# Shaping a nanobody against an AIM24 family protein

The surface this nanobody covers on its target, a bacterial AIM24 family protein, is a patch of strands and loops where prolines and other nonpolar groups lie beside acidic and basic side chains. All structures and changes in binding described here come from computation, not experiment.

Target: MASRSLGRTDGEVNYGMDQPLSPPRLLPTTETSGQAPGVGYAISGELVPILHVRLDGRVPVFFEHHVVLWKNPDLQIGIHPLRGGFKRVVAGMPIVLTETQSPGEIAFSRDGAGHLFALHLNPGMAIQVREHQYLAATGNLDYTFTRQRGIANMLVGGNGFFVDRFAATNSEGVVWLHGYGNVFEKVLAPGKQIDVEPGGWIYRDDTVEMEVQMYGLKTGMLGGTSLVFNRFTGPGRVGIQSMYLHLPTSD

Starting nanobody: QVQLQESGGGLVQPGGSLRLSCAASGRTFIIQAVSWFRQAPGKEREFVATALWSIDKIFYADSVQGRFTVSRDNAKNTVYLQMNSLKPEDTAVYYCAIRLVTREKSTGYYWGQGTQVTVSS

The predicted pose of the binder on its target:
Amino acid sequence: MASRSLGRTDGEVNYGMDQPLSPPRLLPTTETSGQAPGVGYAISGELVPILHVRLDGRVPVFFEHHVVLWKNPDLQIGIHPLRGGFKRVVAGMPIVLTETQSPGEIAFSRDGAGHLFALHLNPGMAIQVREHQYLAATGNLDYTFTRQRGIANMLVGGNGFFVDRFAATNSEGVVWLHGYGNVFEKVLAPGKQIDVEPGGWIYRDDTVEMEVQMYGLKTGMLGGTSLVFNRFTGPGRVGIQSMYLHLPTSD
Amino acid sequence: QVQLQESGGGLVQPGGSLRLSCAASGRTFIIQAVSWFRQAPGKEREFVATALWSIDKIFYADSVQGRFTVSRDNAKNTVYLQMNSLKPEDTAVYYCAIRLVTREKSTGYYWGQGTQVTVSS
């Protein structure tokens, strides 16, 4: 019997039911490297990988708090209000950025087992990223975010306190993300949907809409005993992590 | 304000070809995605094709797969629908909808006014 199954097409799995399954695709965990204008990078390690970035000074790298693992002593770091501040202020509060301010080498890691990976954004691309999944990004990308508040939003779990947005409106840039456990990607055709555990998504293309789906007692507490999913509607990509994390809120 | 204008429709014989254009007014944005829809008289609007350049992917309805092709010209802020091997069933008003990448937030789709395509012998 040939290993080729009847009805099989490239990239599909046939389980003997007349419909192929199309699960999210596992992203590779092997060492990777790449470059963009002014930036070279390598990702190495398996359980808690390291992102190593080499900068020539043309473009700064912006990064999340408390993710720098090591750097050259001569590499300068600055903290300043978000560039273009009025257009990027959220909830009336100024936002600060941590960025590189010189050439050199800097390395980042995250606080848990998983994958580090790069998303290259060419002009016309934009992604939205679940809070605490963002590690670093090249400074030529446009960065914004939405702060979500309230106990009901925390009880439904999916978005954390922030959803970050990165857009390439002028030139190519890179966003480096972390996913807990293994990282999978689902590509949704227009109008097609997937329901994901609220703590299980990492990123989505800007074109993917997201809403909350709740299953619960009509007379009961929705946040306590309800089953909640985030429903994503294509077209576009949704990044999924197999180990989700409910991070505590902090002030 | 973003404005879209479709053009390139008309009357064509079965088996012929047309190229529809959808031009966006403006000079400070980049087209992130385009969707083409069509609506025949007395029918609901139906999906034709979507190009999503963030993943270099184009989705086609089964009824047009292999006959229609989507492309763009970023210098002109214009997207195209090349329609080949046209059939009478392709007769409809065709609409483009585009989504723009912006610096600050996601946008919805901007819709054109529509262009008539008629395929008849």

Residues are numbered sequentially along each chain, not by an antibody scheme. At the start, the binder's CDR2 and nearby framework rest on target P190 and P235, while CDR3 reaches target D142, T144, R165 and D206. Each trial mutates the binder and is compared with the best design so far.

## Trial 1

E104 in CDR3 lies against target T144 and hydrogen-bonds to it through its backbone. What does E104->P do?

Prediction: The mutation is predicted to be severely damaging and is dropped. No reliable binding pose emerges. Proline restricts the backbone and lacks an amide hydrogen, so it may disrupt the loop's approach to T144.

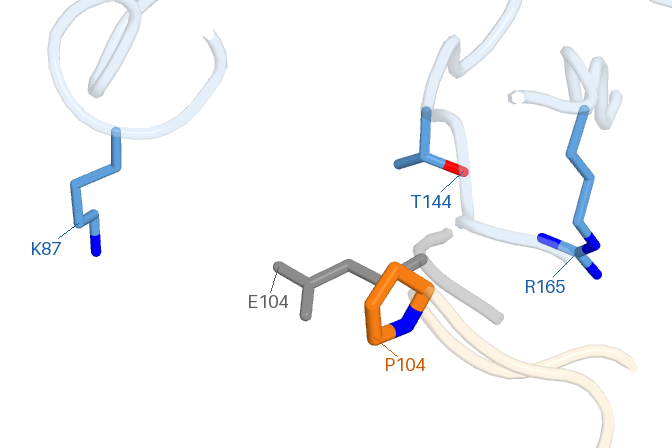
E104->P near target T144 and R165, with the old side chain in gray, the new one in orange and target residues in blue. Dashes in these pictures mark polar contacts in a single prediction; the discussion ignores those that don't recur across predictions.

## Trial 2

Q32 in CDR1 touches target T207. How does Q32->N fare when combined with E104->P, at the T144 contact?

Prediction: The pair scores far below the starting design and is discarded, again without a dependable pose. The proline alone has that effect, so this says little about N32.

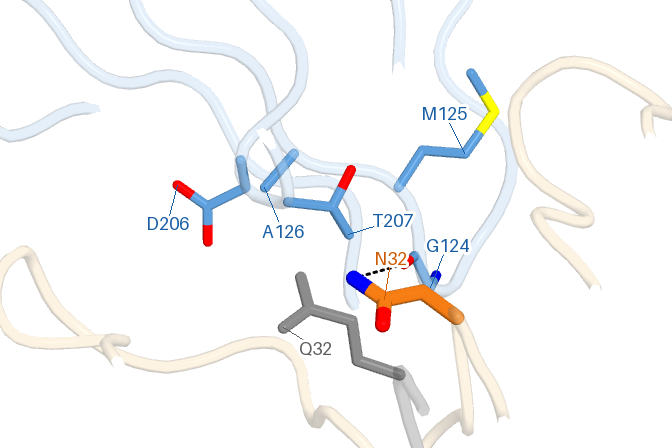
Q32->N near target M125, D206 and T207.

## Trial 3

In CDR3, V101 touches target G124, and the backbone of T102 bonds to target R165. What follows from V101->L with T102->S?

Prediction: Predicted affinity rises, and both mutations are carried forward. L101 reaches T169 as well as G124, while S102 keeps the backbone bond. The pose also shifts, bringing the framework against the target's N-terminal segment: binder F37 meets L6 and V13, and binder R45 pairs backbones with N14. The longer leucine and the wider interface may both help, but neither mutation can be credited alone.

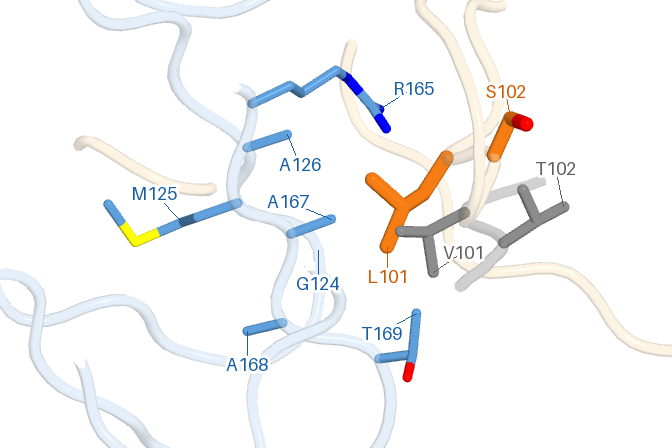
V101->L and T102->S near target G124, R165 and T169.

## Trial 4

In CDR2, S54 touches target M125, and F59 covers target L188, A189 and P190. How do S54->N and F59->Y compare?

Prediction: They score far below the best design so far and are dropped. N54 still touches M125, but Y59 loses L188, and binder R103 ends up near the like-charged target R83. A hydroxyl may suit this nonpolar patch poorly, though the asparagine could also be responsible.

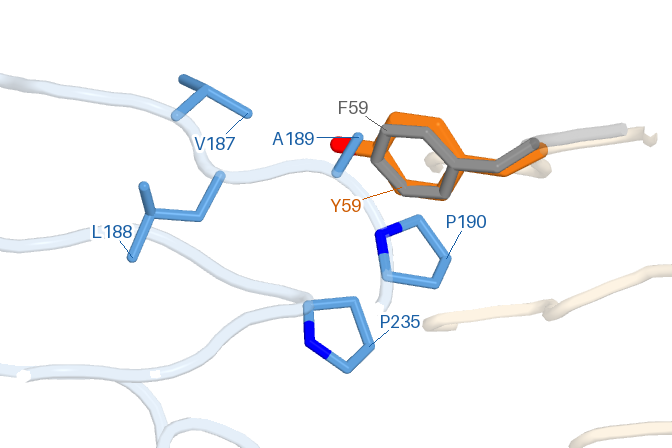
F59->Y near target L188, A189 and P190.

## Trial 5

R99 in CDR3 hydrogen-bonds to the backbone of target D206 and touches T207, while E104 holds its backbone bond to T144. What happens with R99->G and E104->D?

Prediction: Predicted affinity falls steeply, no pose can be assigned with confidence, and neither mutation is kept. Glycine removes the side chain that reaches D206 and may loosen the loop, but the shorter acid at 104 may share the blame.

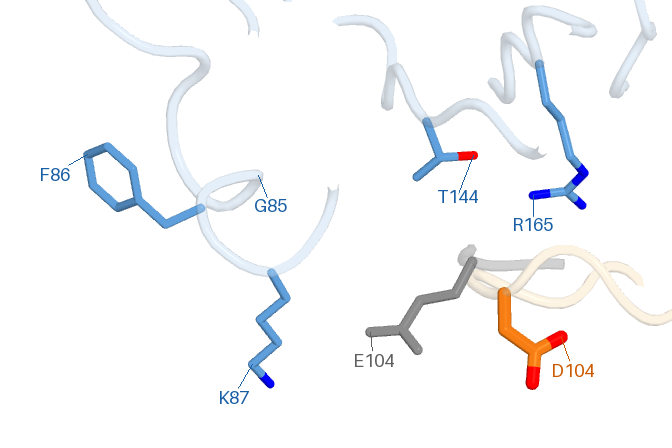
E104->D near target K87, T144 and R165.

## Trial 6

R99 still contacts target D206 and T207. What is the effect of R99->K alone?

Prediction: It is predicted to be advantageous and is kept. K99 gives up the hydrogen bond but lies against both residues. Binder Q32 now packs against D206, and binder S106 bonds to that residue's backbone. Lysine's slimmer tip probably makes room for these neighbours while keeping a positive charge beside the acid.

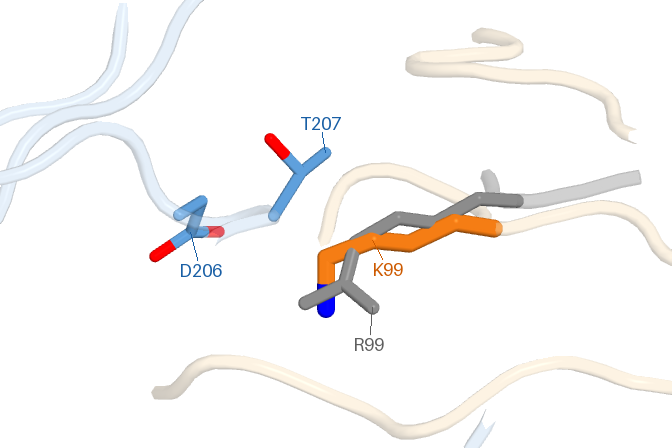
R99->K beside target D206 and T207.

## Trial 7

T50 in CDR2 sits on target P190 and P235, whereas T107 in CDR3 has no lasting contact. Where do T50->V and T107->N leave the design?

Prediction: It scores below the best design so far, so both are dropped. V50 touches the same prolines, N107 grazes target S3, and binder K105 gains a backbone bond to R165. These contacts do not explain the decline.

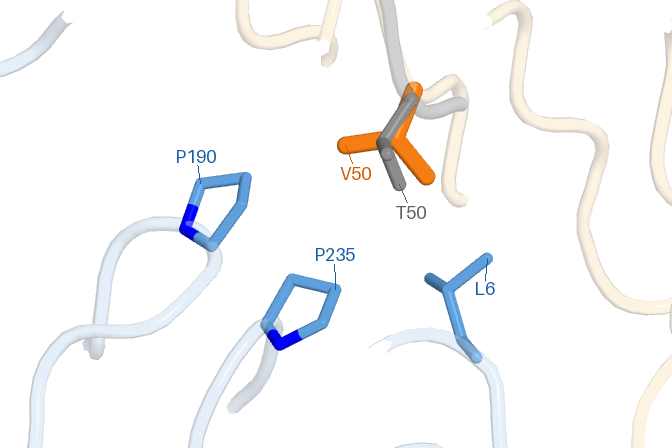
T50->V near target P190 and P235.

## Trial 8

G108 in CDR3 brushes target S3 and R4. What does G108->P bring?

Prediction: It is predicted to be tolerated, with about the same affinity, and is not adopted here. P108 makes no stable contact. Binder Y109 loses its backbone pairing with R4, and binder Y110 leaves M1 and S3, while K105 gains a backbone bond to R165. Losses and gain may roughly cancel.

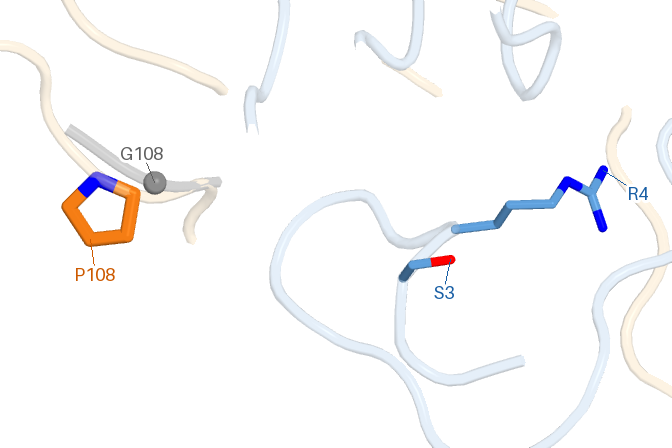
G108->P near target S3 and R4.

## Trial 9

I55 in CDR2 touches target R237. Y109 in CDR3 pairs backbones with target R4 and rests on L6. How do I55->V and Y109->P perform?

Prediction: The pair is predicted to be highly damaging and is discarded. V55 keeps R237 and adds V187, but P109 loses hold of the target, and K99 leaves D206 and T207. Losing the aromatic ring and backbone pairing at 109 is a plausible cause, although valine's part is not isolated.

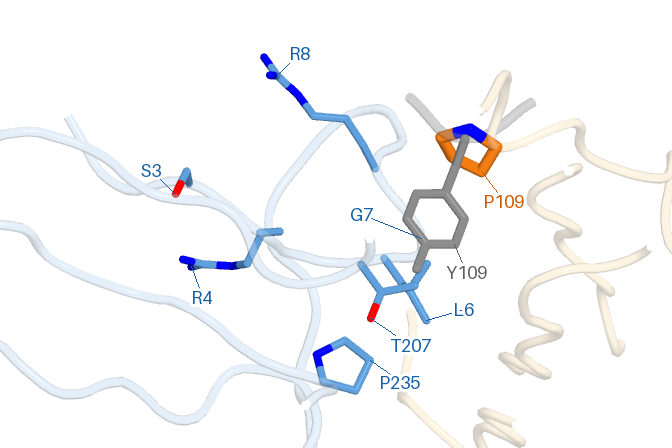
Y109->P near target S3, R4 and L6.

## Trial 10

Binder Q32 and S106 both hydrogen-bond to target D206. Binder R103 forms a salt bridge with D142, touches T169 and bonds through its backbone to R165. What comes of Q32->N, R103->S and S106->T?

Prediction: Predicted affinity falls sharply, and none is kept. N32 moves to M125, T207 and the backbone of A126, S103 has no persistent partner, and T106 only skims E209. Binder residues 109 to 111 also lose contacts with the N-terminal segment. Giving up the bonds to D206 may matter, but the causes cannot be separated.

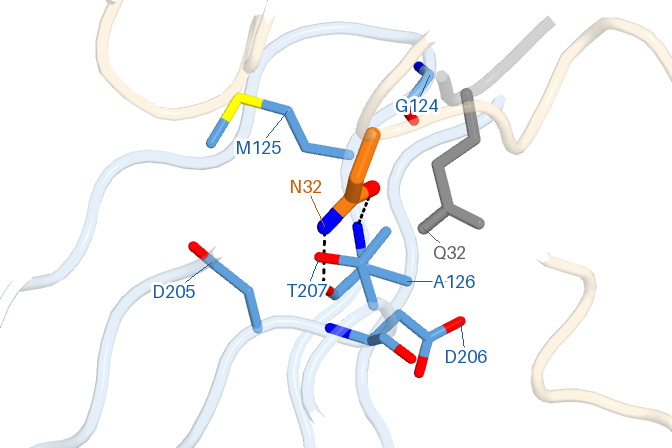
Q32->N near target M125, A126, D206 and T207.

## Trial 11

W53 in CDR2 has no settled contact, R103 engages target D142, R165 and T169, and G108 grazes S3 and R4. What is the result of W53->S, R103->S and G108->P?

Prediction: This design scores above the best design so far, and all three are carried forward. S53 meets G124, S103 touches D142, and P108 rests on A2 and S3. Binder S54 gains a hydrogen bond to D205, although S106 loses its bond to D206 and binder R45 nears the like-charged R8.

Removing a bulky tryptophan may let CDR2 settle closer, but no mutation is isolated. The salt bridge appears dispensable here, which suggests that R103->S alone does not account for trial 10.

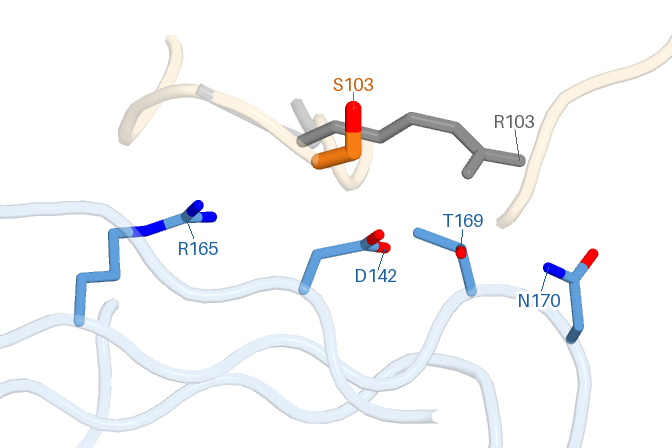
R103->S near target D142, R165 and T169.

## Trial 12

S54 touches target M125 and bonds to D205, and the backbone of E104 bonds to T144. What do S54->Y and E104->L change?

Prediction: Predicted affinity falls, and both are dropped. Y54 keeps those partners and adds a hydrogen bond to T207, while L104 preserves the backbone bond. Binder I55 loses G236, perhaps displaced by the ring, but the contacts offer no clear explanation.

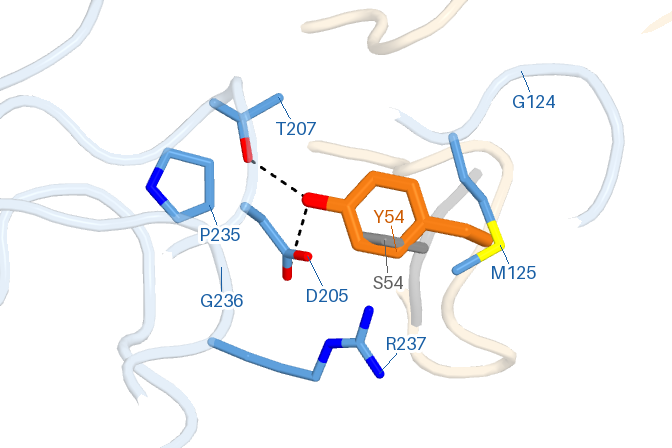
S54->Y near target M125, D205 and T207.

## Trial 13

L101 lies on target G124 and T169. Y109 now pairs backbones with target S3 and covers S5 and L6. How does L101->G with Y109->R turn out?

Prediction: The combination is predicted to be damaging and is not kept. G101 loses its contacts, R109 trades the tyrosine's contacts for a salt bridge to D10, and K99 slips off D206. The new charge pair apparently cannot make up for the lost packing.

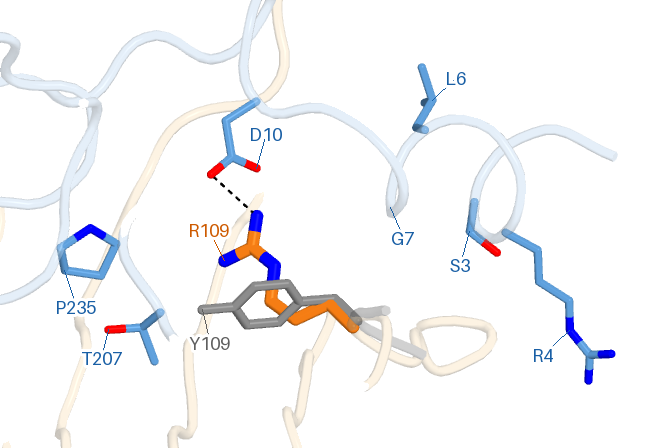
Y109->R near target S3, L6 and D10.

## Trial 14

In CDR2, L52 touches target T207 and P235, S54 contacts M125 and D205, and I55 meets G236 and R237. What is expected of L52->F, S54->A and I55->V?

Prediction: They score far below the best design so far and are discarded. F52 exchanges T207 for G236, and V55 exchanges G236 for V187. A54 loses M125 and touches D205 without a hydrogen bond. The missing hydroxyl, the altered shapes or both may spoil the loop's fit.

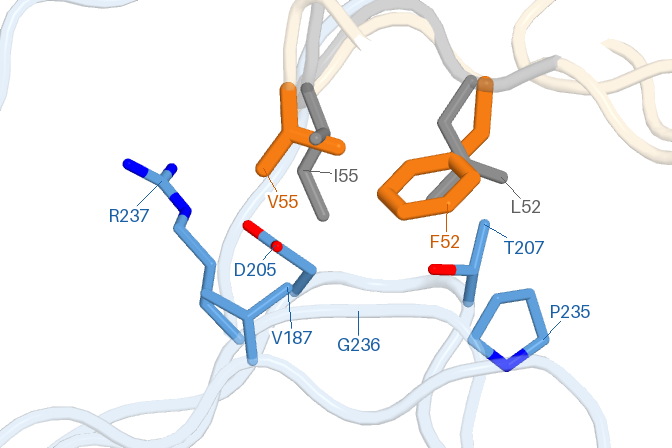
L52->F and I55->V near target V187, T207, P235 and R237.

## Trial 15

S53 rests against target G124. What does S53->T do?

Prediction: It is predicted to be tolerated, with essentially unchanged affinity, so serine stays. T53 touches M125 as well as G124. There seems to be room for a methyl group, but little benefit from it.

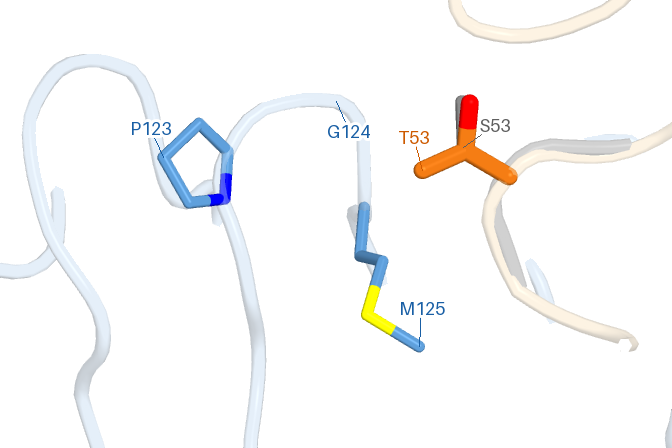
S53->T beside target G124 and M125.

## What the target wants from a binder

The best design overall comes from trial 11 and carries W53->S, R99->K, V101->L, T102->S, R103->S and G108->P. Its predicted affinity is far above that of the start, and its interface is modelled with confidence.

Final nanobody: QVQLQESGGGLVQPGGSLRLSCAASGRTFIIQAVSWFRQAPGKEREFVATALSSIDKIFYADSVQGRFTVSRDNAKNTVYLQMNSLKPEDTAVYYCAIKLLSSEKSTPYYWGQGTQVTVSS

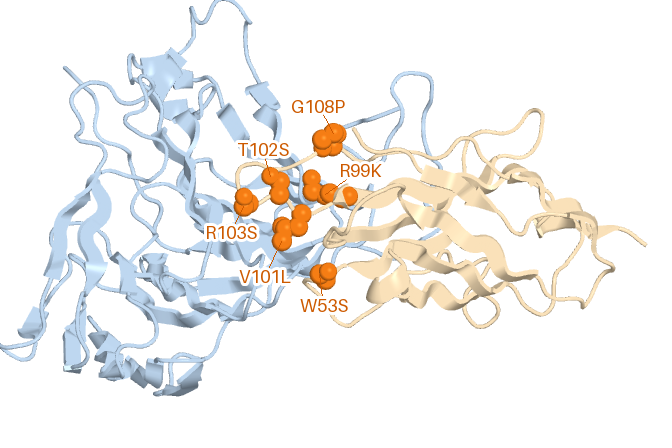
The final complex, with the target in pale blue, the binder in pale orange and side chains that differ from the start as orange spheres.

Around target D206 and T207, the predictions favor lysine over arginine at binder position 99, the only improvement traced to a single mutation, with Q32 bonding alongside. The remaining preferences mostly rest on combined mutations and are less certain.

On the patch around target P190 and P235, the favored design keeps T50, L52, I55 and F59, supplying largely nonpolar packing. It has small hydroxyl side chains at 53 and 54, facing G124 and D205, and leucine at 101 across G124 and T169. Binder residues 102, 104 and 105 hold R165 and T144 through their backbones, and position 103 can do without a charge. The target's N-terminal segment is met by the binder's aromatic F37, F47 and Y109 and by backbone pairing.

The predictions argue against proline at 104 and, less directly, against replacing Y109 or S54 or reducing 99 or 101 to glycine. They favor preserving backbone bonds and close packing over simply adding a hydrogen bond or salt bridge.